Substitutions in a nanobody against ribosomal protein bL21

The surface covered by this nanobody on large ribosomal subunit protein bL21 was made of beta strands and their adjoining loops. The strands presented a hydrophobic patch of isoleucine, leucine, valine and tyrosine side chains alongside polar glutamines and lysines, while the loops contributed glycines, a proline and some acidic residues.

Target sequence: MSYAIVQISGKQYKVSEGDKITVARLEAEEGETVKITDVLLASNGTDVKIGEPLVAGAEVSIRITEHNRAPKIRVAKFKSKSKYRKVNGHKQLQTLVEVIKIKA

Starting nanobody: QVQLQESGGGLVQAGGSLRLSCAASGTDLSINLTGWYRQAPGKEREFVATIISDGSTIYADSVKGRFTISRDNAKNTVYLQMNSLKPEDTAVYYCAVHDLGDYLRGRISVYWGQGTQVTVSS

Co-folded model of the target and the binder:
């Protein structure tokens, strides 16, 4: 089974084909397939290749499924209203993607 | 300047345990991809284990269930706990880091340690 470690926007993600993962917001449109070439490590199920610094010829295809999927603020309302408001409900811009193919 | 120093290797009987350490300077292992690799004489270097910034780990099938990679951020050190050692685990073990600090300048750099010998006798 193929898997990879990719870097997207300064963060690493361990991915396998069929995974649905949330990453930092990408600019691509929903439904679009994007090829990620910042592959730090990749496996085709038998061999593991380490990037030097990137794995040459490796790519991970992802499909954009949804933007702005930030978790809702979970308010612990039994303490104090001011404490709940200090959590702020800060939303991080996010993109949900499906991992379509790993070319190791 | 990035430097990685492996330690903890040695001679051990089959079934025994060793703990390898990779102490780093000039790079922050808590935000970078750090892994262990090994090379036996006459063979290509092979992947053993890696840990990424969120703590996720990947192991080669040959070591899964026997080896554990971990990180101590306060010491900027990554460990490999090796249990149930077998003669086929005999190799020089290297740590390596993909230093993501250069990413904004269009580069990710890979740095390797000097290696530590692990010898498992029957």
């Amino acid at each position: 089974m193929s898997y990879a470690i990719v870097q997207i926007s300064g963060k690493q993600y361990k991915v396998s084909e069929g995974d649905k993962i949330t990453v930092a917001r990408l600019e691509a449109e929903e439904g679009e397939t994007v090829k990620i070439t910042d592959v730090l490590l990749a496996s085709n199920g038998t061999d593991v290749k380490i990037g030097e610094p990137l794995v040459a010829g490796a790519e991970v295809s992802i499909r954009i499924t949804e933007h702005n999927r930030a978790p809702k603020i979970r308010v612990a309302k039994f303490k104090s209203k001011s404490k709940y408001r200090k959590v702020n409900g800060h939303k991080q811009l996010q993109t949900l993607v499906e991992v379509i193919k790993i070319k190791a | 300047q990035v430097q990685l120093q492996e330690s903890g290797g040695g001679l051990v009987q089959a079934g025994g345990s060793l703990r390898l350490s990779c102490a780093a300077s000039g790079t922050d292992l808590s935000i970078n991809l750090t892994g262990w690799y090994r090379q036996a004489p006459g063979k290509e270097r092979e992947f053993v284990a890696t840990i990424i910034s969120d703590g996720s780990t990947i192991y080669a099938d040959s070591v899964k269930g026997r080896f554990t990679i971990s990180r101590d951020n306060a010491k900027n050190t990554v460990y490999l706990q090796m249990n149930s050692l077998k003669p086929e685990d005999t190799a020089v073990y290297y740590c390596a880091v993909h230093d993501l600090g250069d990413y904004l300048r269009g580069r990710i750099s890979v740095y390797w340690g000097q290696g530590t010998q692990v010898t498992v006798s029957s």

All structures and changes in binding were predicted by computer, and none was measured in the lab. Numbering runs sequentially along each chain and follows no antibody scheme. Every substitution was in the nanobody, and each variant was built on the best design so far, called the template.

With serine in place of Thr57 and asparagine in place of Ser109, the nanobody was predicted to bind as before. Its residue 57, in CDR2, made a backbone hydrogen bond to target Lys14 with either side chain. In CDR3, Ser109 had only grazed target Pro53, and the asparagine found no lasting partner. The starting design remained the template.

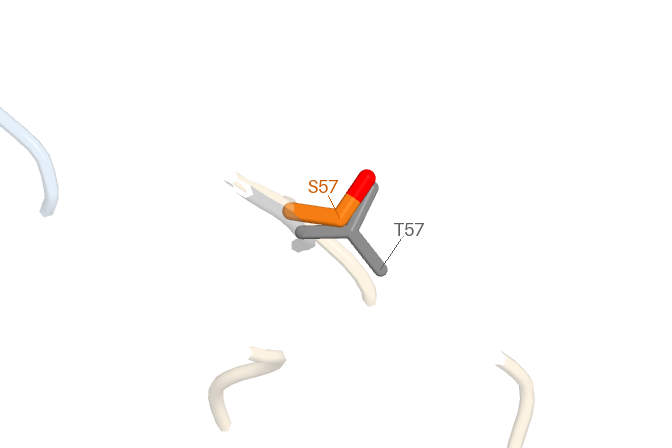
Serine (orange) in place of Thr57 (gray), with no target residue, otherwise shown in blue, near enough to be drawn. Here and below, any dashes link polar atoms that lie close in one sampled model; the text follows the consensus of the predictions, so the two can differ.

Methionine in place of Leu33 improved predicted binding. Both side chains lay against target Ile5 and Leu40 from CDR1, so the flexible, unbranched methionine may simply have fitted the same hydrophobic patch better. Elsewhere, the nanobody's Ser56 picked up target Lys14 and its Leu100 lost target Gln12. This variant became the template.

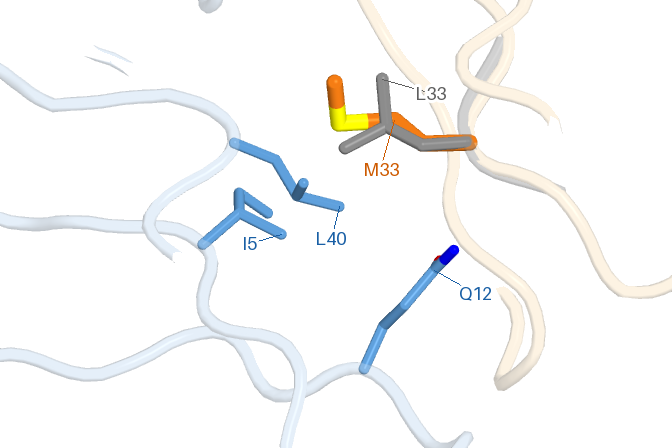
Methionine in place of Leu33, with target Ile5, Gln12 and Leu40.

The next variant carried alanine in place of Ser53 and asparagine in place of Thr57, which neither helped nor hurt modelled binding. The alanine gave up only a marginal contact with target Gln12. The asparagine kept the backbone hydrogen bond to target Lys14, as expected of a bond that needs no particular side chain. Neither was kept.

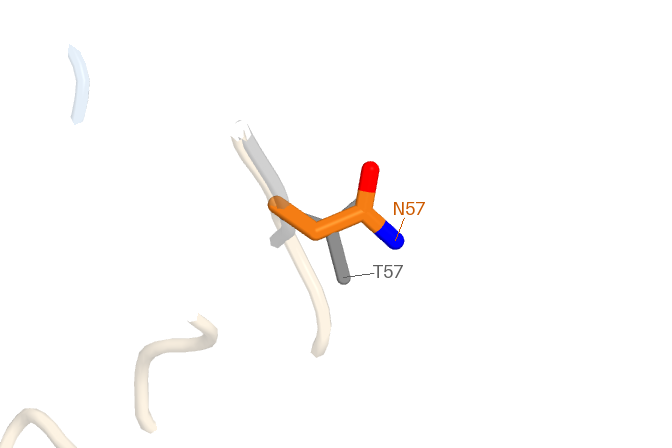
Asparagine in place of Thr57, with no target residue close enough to show.

In CDR2, valine in place of Ile52 gave a poorer predicted binder. Isoleucine had rested on target Ile5, Gln12 and Tyr13, and valine, one carbon smaller, reached only the first two. The lost reach probably mattered, and a new contact between nanobody Tyr103 and target Gln7 did not make up for it. Isoleucine stayed.

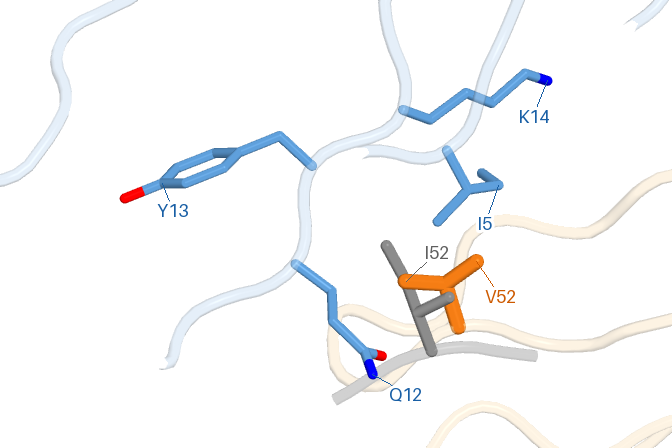
Valine in place of Ile52, beside target Ile5, Gln12, Tyr13 and Lys14.

With leucine in place of Ile108 and alanine in place of Val110, the nanobody was expected to bind more loosely. The leucine still met target Pro53 but traded target Leu40 for Leu54. The alanine hardly reached target Glu52 and Pro53, which valine had covered. Thinner packing by CDR3 was a plausible cause, though neither substitution could be blamed alone, and both were dropped.

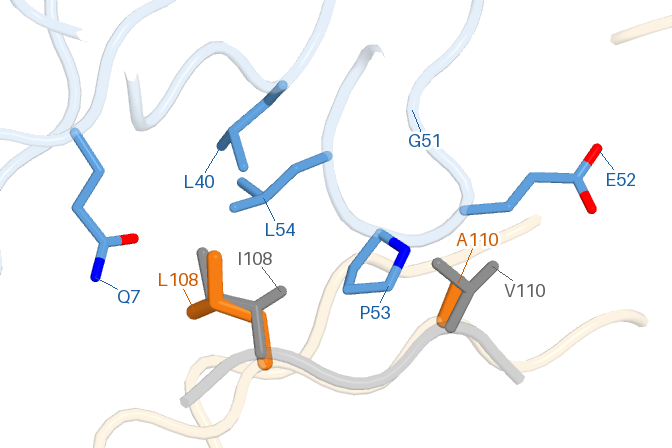
Leucine in place of Ile108 and alanine in place of Val110, with target residues including Leu40, Glu52, Pro53 and Leu54.

Putting alanine in place of Ser53 and aspartate in place of Gly106 was neutral for computed binding. This time the alanine brushed target Gln12 much as serine had, and position 106 in CDR3 held no stable contact before or after. The template was unchanged.

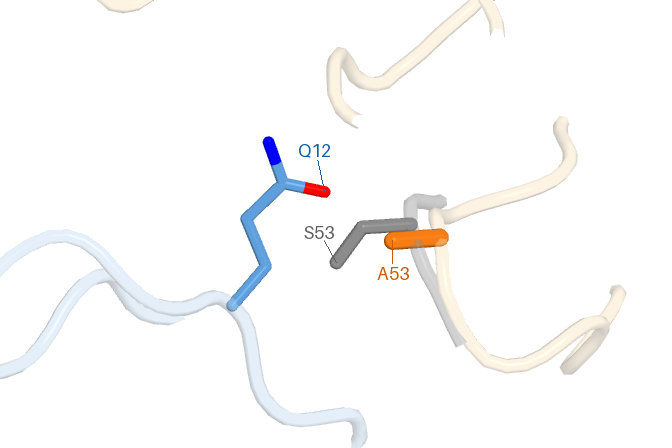
Alanine in place of Ser53, near target Gln12.

Binding was then modelled for alanine in place of Ile52 with asparagine in place of Ile58, and it fell sharply. Between them, these CDR2 isoleucines had covered target Tyr3, Ile5, Gln12, Tyr13 and Lys14. The variant could not be placed reliably on the target, so there were no new contacts to read. Removing so much hydrophobic surface at once presumably undermined the interface, and the pair was discarded.

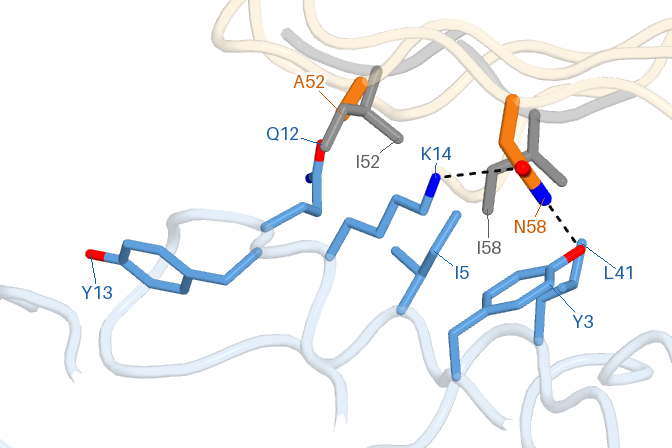
Alanine in place of Ile52 and asparagine in place of Ile58, with target Tyr3, Ile5, Gln12, Tyr13, Lys14 and Leu41.

An aromatic substitution, phenylalanine in place of Ile52, made a far worse predicted binder and was rejected. The ring kept target Ile5 but lost target Gln12 and Tyr13. The disruption spread along the nanobody: Met33 left target Ile5, and both Ser56 and Thr57 lost their hold on target Lys14. Taken with the valine result, this suggested a space closely matched to isoleucine, where a larger group displaced its neighbours.

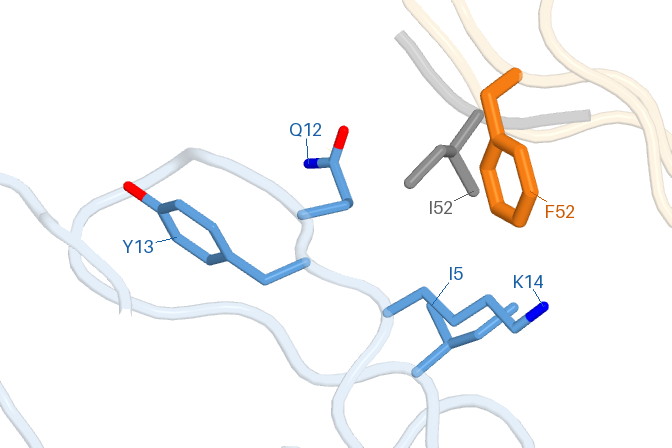
Phenylalanine in place of Ile52, with target Ile5, Gln12, Tyr13 and Lys14.

With arginine in place of His98, the nanobody was predicted to bind much more loosely. This CDR3 histidine had sat against target Leu40, Gly51 and Pro53 and hydrogen bonded to the backbone of the last two. Arginine kept only the bond to target Gly51, although nanobody Met33 gained target Leu41. A long, charged chain apparently could not pack and bond at once as the compact ring did, and histidine was retained.

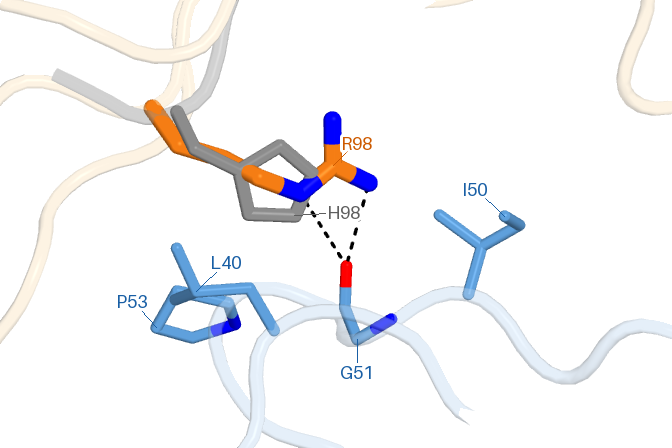
Arginine in place of His98, among target Leu40, Ile50, Gly51 and Pro53.

Isoleucine in place of Met33 hurt predicted binding badly. Where methionine had lain on target Ile5 and Leu40, no trustworthy arrangement of the complex emerged. Since leucine had been accommodated here, the trouble was probably shape, with isoleucine branching right next to the backbone. The template kept its methionine.

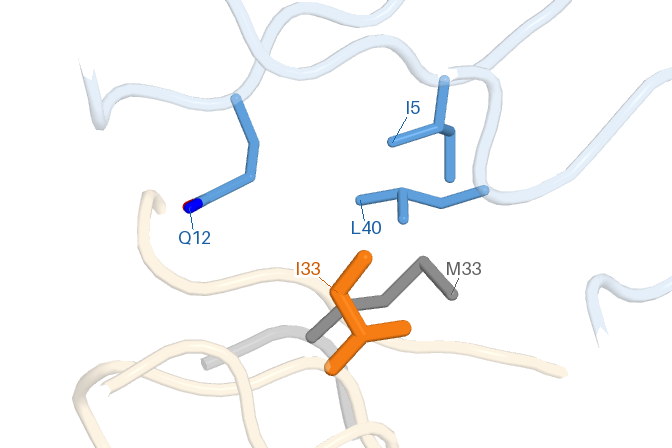
Isoleucine in place of Met33, with target Ile5, Gln12 and Leu40.

Next came aspartate in place of Ile31, which neither raised nor lowered computed binding. This CDR1 residue made a backbone hydrogen bond to target Gln12 in both forms, which may explain why so different a side chain was tolerated. It was not carried forward.

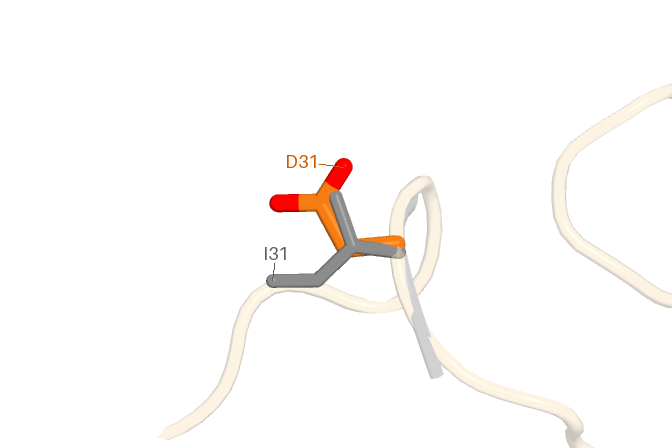
Aspartate in place of Ile31, with no target residue within drawing range.

In CDR3, isoleucine in place of Val110 was predicted to be a neutral change. The larger side chain stayed on target Glu52 but no longer packed against target Pro53, so that particular contact appeared dispensable. Valine remained in the template.

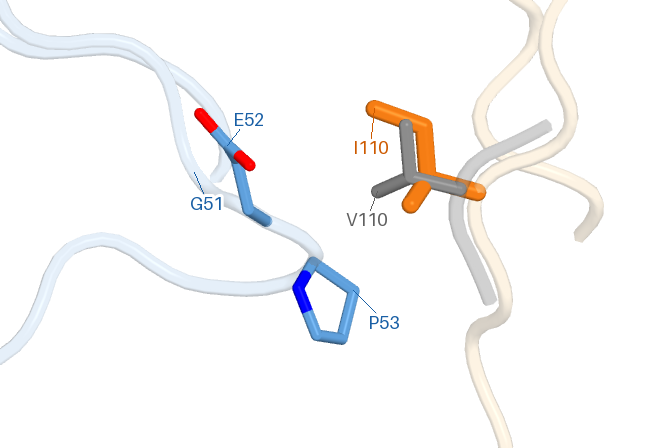
Isoleucine in place of Val110, beside target Gly51, Glu52 and Pro53.

With methionine in place of Ser53, the nanobody was expected to bind about as well as the template. Serine had skimmed target Gln12, whereas methionine lay against target Lys11. The new contact brought no evident benefit, and the substitution was set aside.

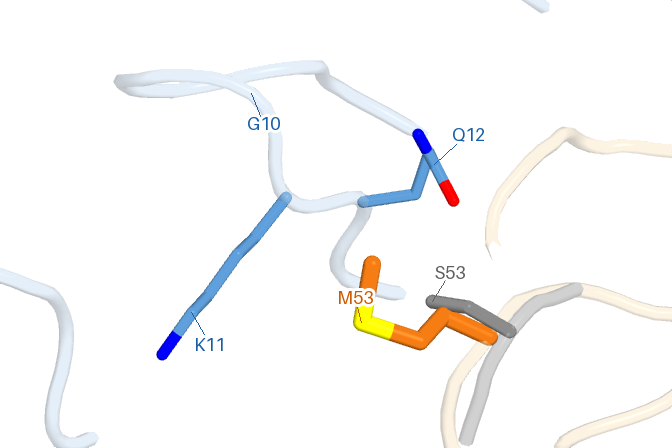
Methionine in place of Ser53, with target Gly10, Lys11 and Gln12.

Tryptophan in place of Ile58, together with arginine in place of Leu104, helped predicted binding. Tryptophan met the same target residues as isoleucine, Tyr3, Ile5 and Lys14, and its broad ring is well suited to aromatic and aliphatic neighbours and to a lysine side chain. Position 104 had no persistent contact in either form, making tryptophan the likelier cause, though it was never tried alone. Around them, nanobody Met33 gained packing on target Gln12, nanobody Ser53 hydrogen bonded to that glutamine, and nanobody Leu100 reached target Gly10. In exchange, the nanobody's Phe47 left target Ile50 and its Ile52 left target Ile5 and Tyr13. Both substitutions entered the template.

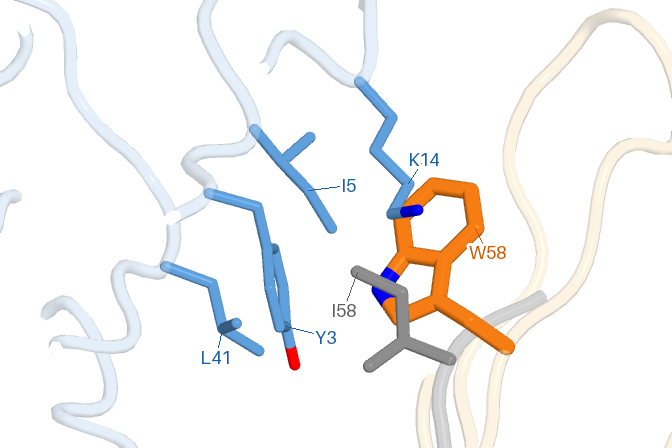
Tryptophan in place of Ile58, with target Tyr3, Ile5, Lys14 and Leu41.

Binding was computed for leucine in place of Met33 with glutamate in place of Tyr103, and it weakened. Leucine preserved the contacts with target Ile5, Gln12 and Leu40, but glutamate lost all of the tyrosine's packing on target Gln7, Ser9 and Gly10. Nanobody Thr50 gained target Leu41, while nanobody Leu100 lost target Gln12. Leucine had already fared worse than methionine at this position, so the missing ring need not have been responsible. Neither substitution was kept.

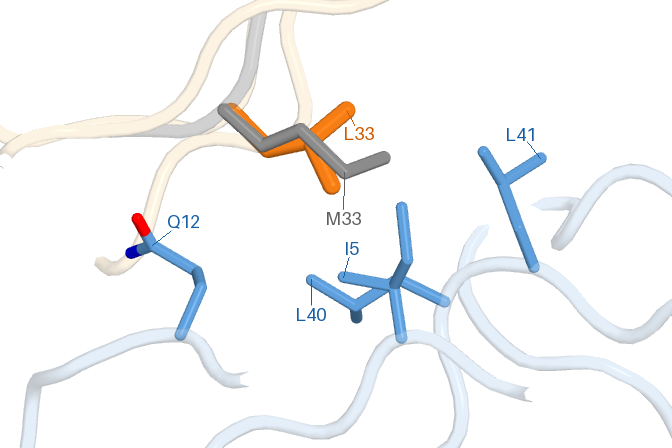
Leucine in place of Met33, with target Ile5, Gln12, Leu40 and Leu41.

A pair spanning CDR1 and CDR2, leucine in place of Ile31 and glutamate in place of Ser53, gave a worse predicted binder. Leucine lost the backbone hydrogen bond to target Gln12. Glutamate, like serine, still hydrogen bonded to that glutamine and also leaned on target Lys11, while nanobody Ile108 came off target Gln7. The lost bond at position 31 may have contributed, but the two effects could not be separated. The template stood.

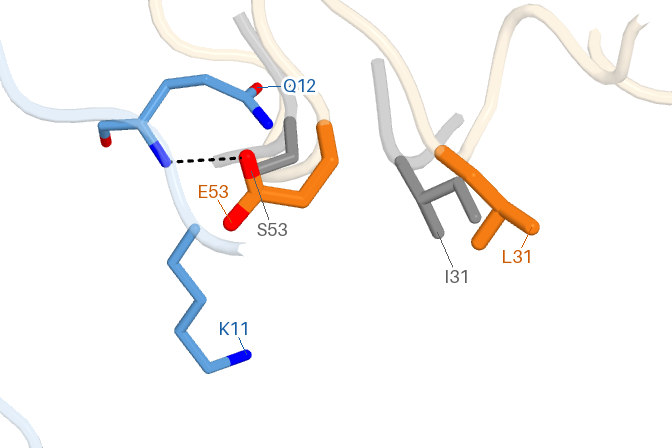
Leucine in place of Ile31 and glutamate in place of Ser53, with target Lys11 and Gln12.

With valine in place of Thr50 and leucine in place of Tyr103, modelled binding stayed about the same. Threonine had only glanced off target Ile5, and valine added an equally faint contact with target Leu41. Leucine kept target Gly10 but not target Gln7 or Ser9, and nanobody Leu100 again lost target Gln12. An aromatic ring at 103 therefore seemed unnecessary, at least in this pairing. The variant was not adopted.

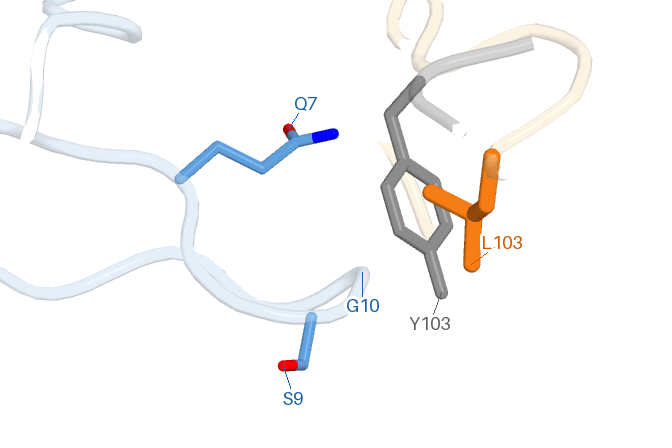
Leucine in place of Tyr103, near target Gln7, Ser9 and Gly10.

Phenylalanine in place of His98 reduced predicted binding and was not kept. The new ring packed against target Leu40, Gly51 and Pro53, but without ring nitrogens it could make neither of histidine's hydrogen bonds to the target backbone. Target Gln12 also lost a hydrogen bond from nanobody Ser53 and its contact with nanobody Leu100. Arginine had kept a bond without the packing and phenylalanine the packing without the bonds, so the site apparently needed both.

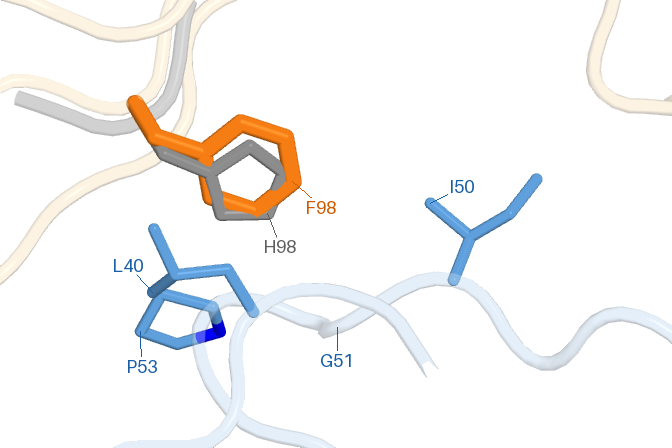
Phenylalanine in place of His98, among target Leu40, Ile50, Gly51 and Pro53.

The best design overall had methionine in place of Leu33, tryptophan in place of Ile58 and arginine in place of Leu104. It was predicted to bind far better than the starting nanobody, with moderate confidence in the modelled interface.

Final nanobody: QVQLQESGGGLVQAGGSLRLSCAASGTDLSINMTGWYRQAPGKEREFVATIISDGSTWYADSVKGRFTISRDNAKNTVYLQMNSLKPEDTAVYYCAVHDLGDYRRGRISVYWGQGTQVTVSS

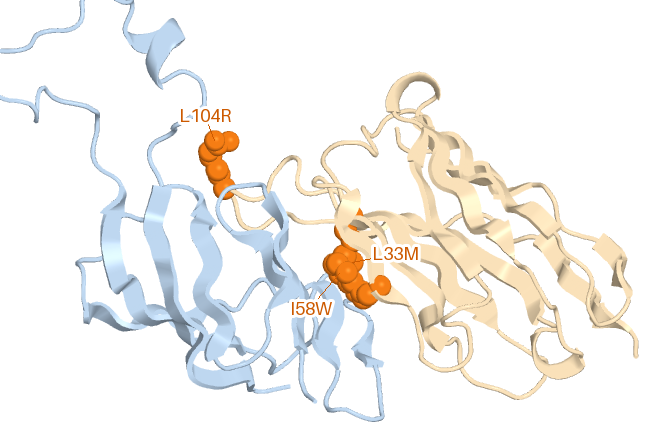
The whole final complex, with the target in pale blue, the nanobody in pale orange and the side chains that differ from the start as orange spheres.

Against this target, the predictions favored well-fitted hydrophobic side chains over the strands, combined with hydrogen bonds to the backbone of a neighbouring loop. Four nanobody positions stood out. Position 33 did best with flexible methionine over target Ile5, Gln12 and Leu40, and position 52 with isoleucine beside target Gln12. Position 58 appeared to want a large hydrophobic group such as tryptophan across target Tyr3, Ile5 and Lys14, although it was only changed in pairs. Position 98 favored histidine, which both packed on the target and bonded to the backbone of its Gly51 and Pro53. The nanobody's framework residues Tyr37, Phe47 and Trp112, and Leu100 in CDR3, added packing but were never varied.

The predictions disfavored isoleucine at nanobody position 33, a smaller or bulkier residue at 52, and replacements for His98 that supplied only half its chemistry. Paired substitutions also counselled caution with asparagine at 58, glutamate at 103, leucine at 108 with alanine at 110, and leucine at 31 with glutamate at 53. Substitutions that preserved a backbone hydrogen bond at 31 or 57, or that altered only a marginal contact, were generally tolerated but offered no predicted gain.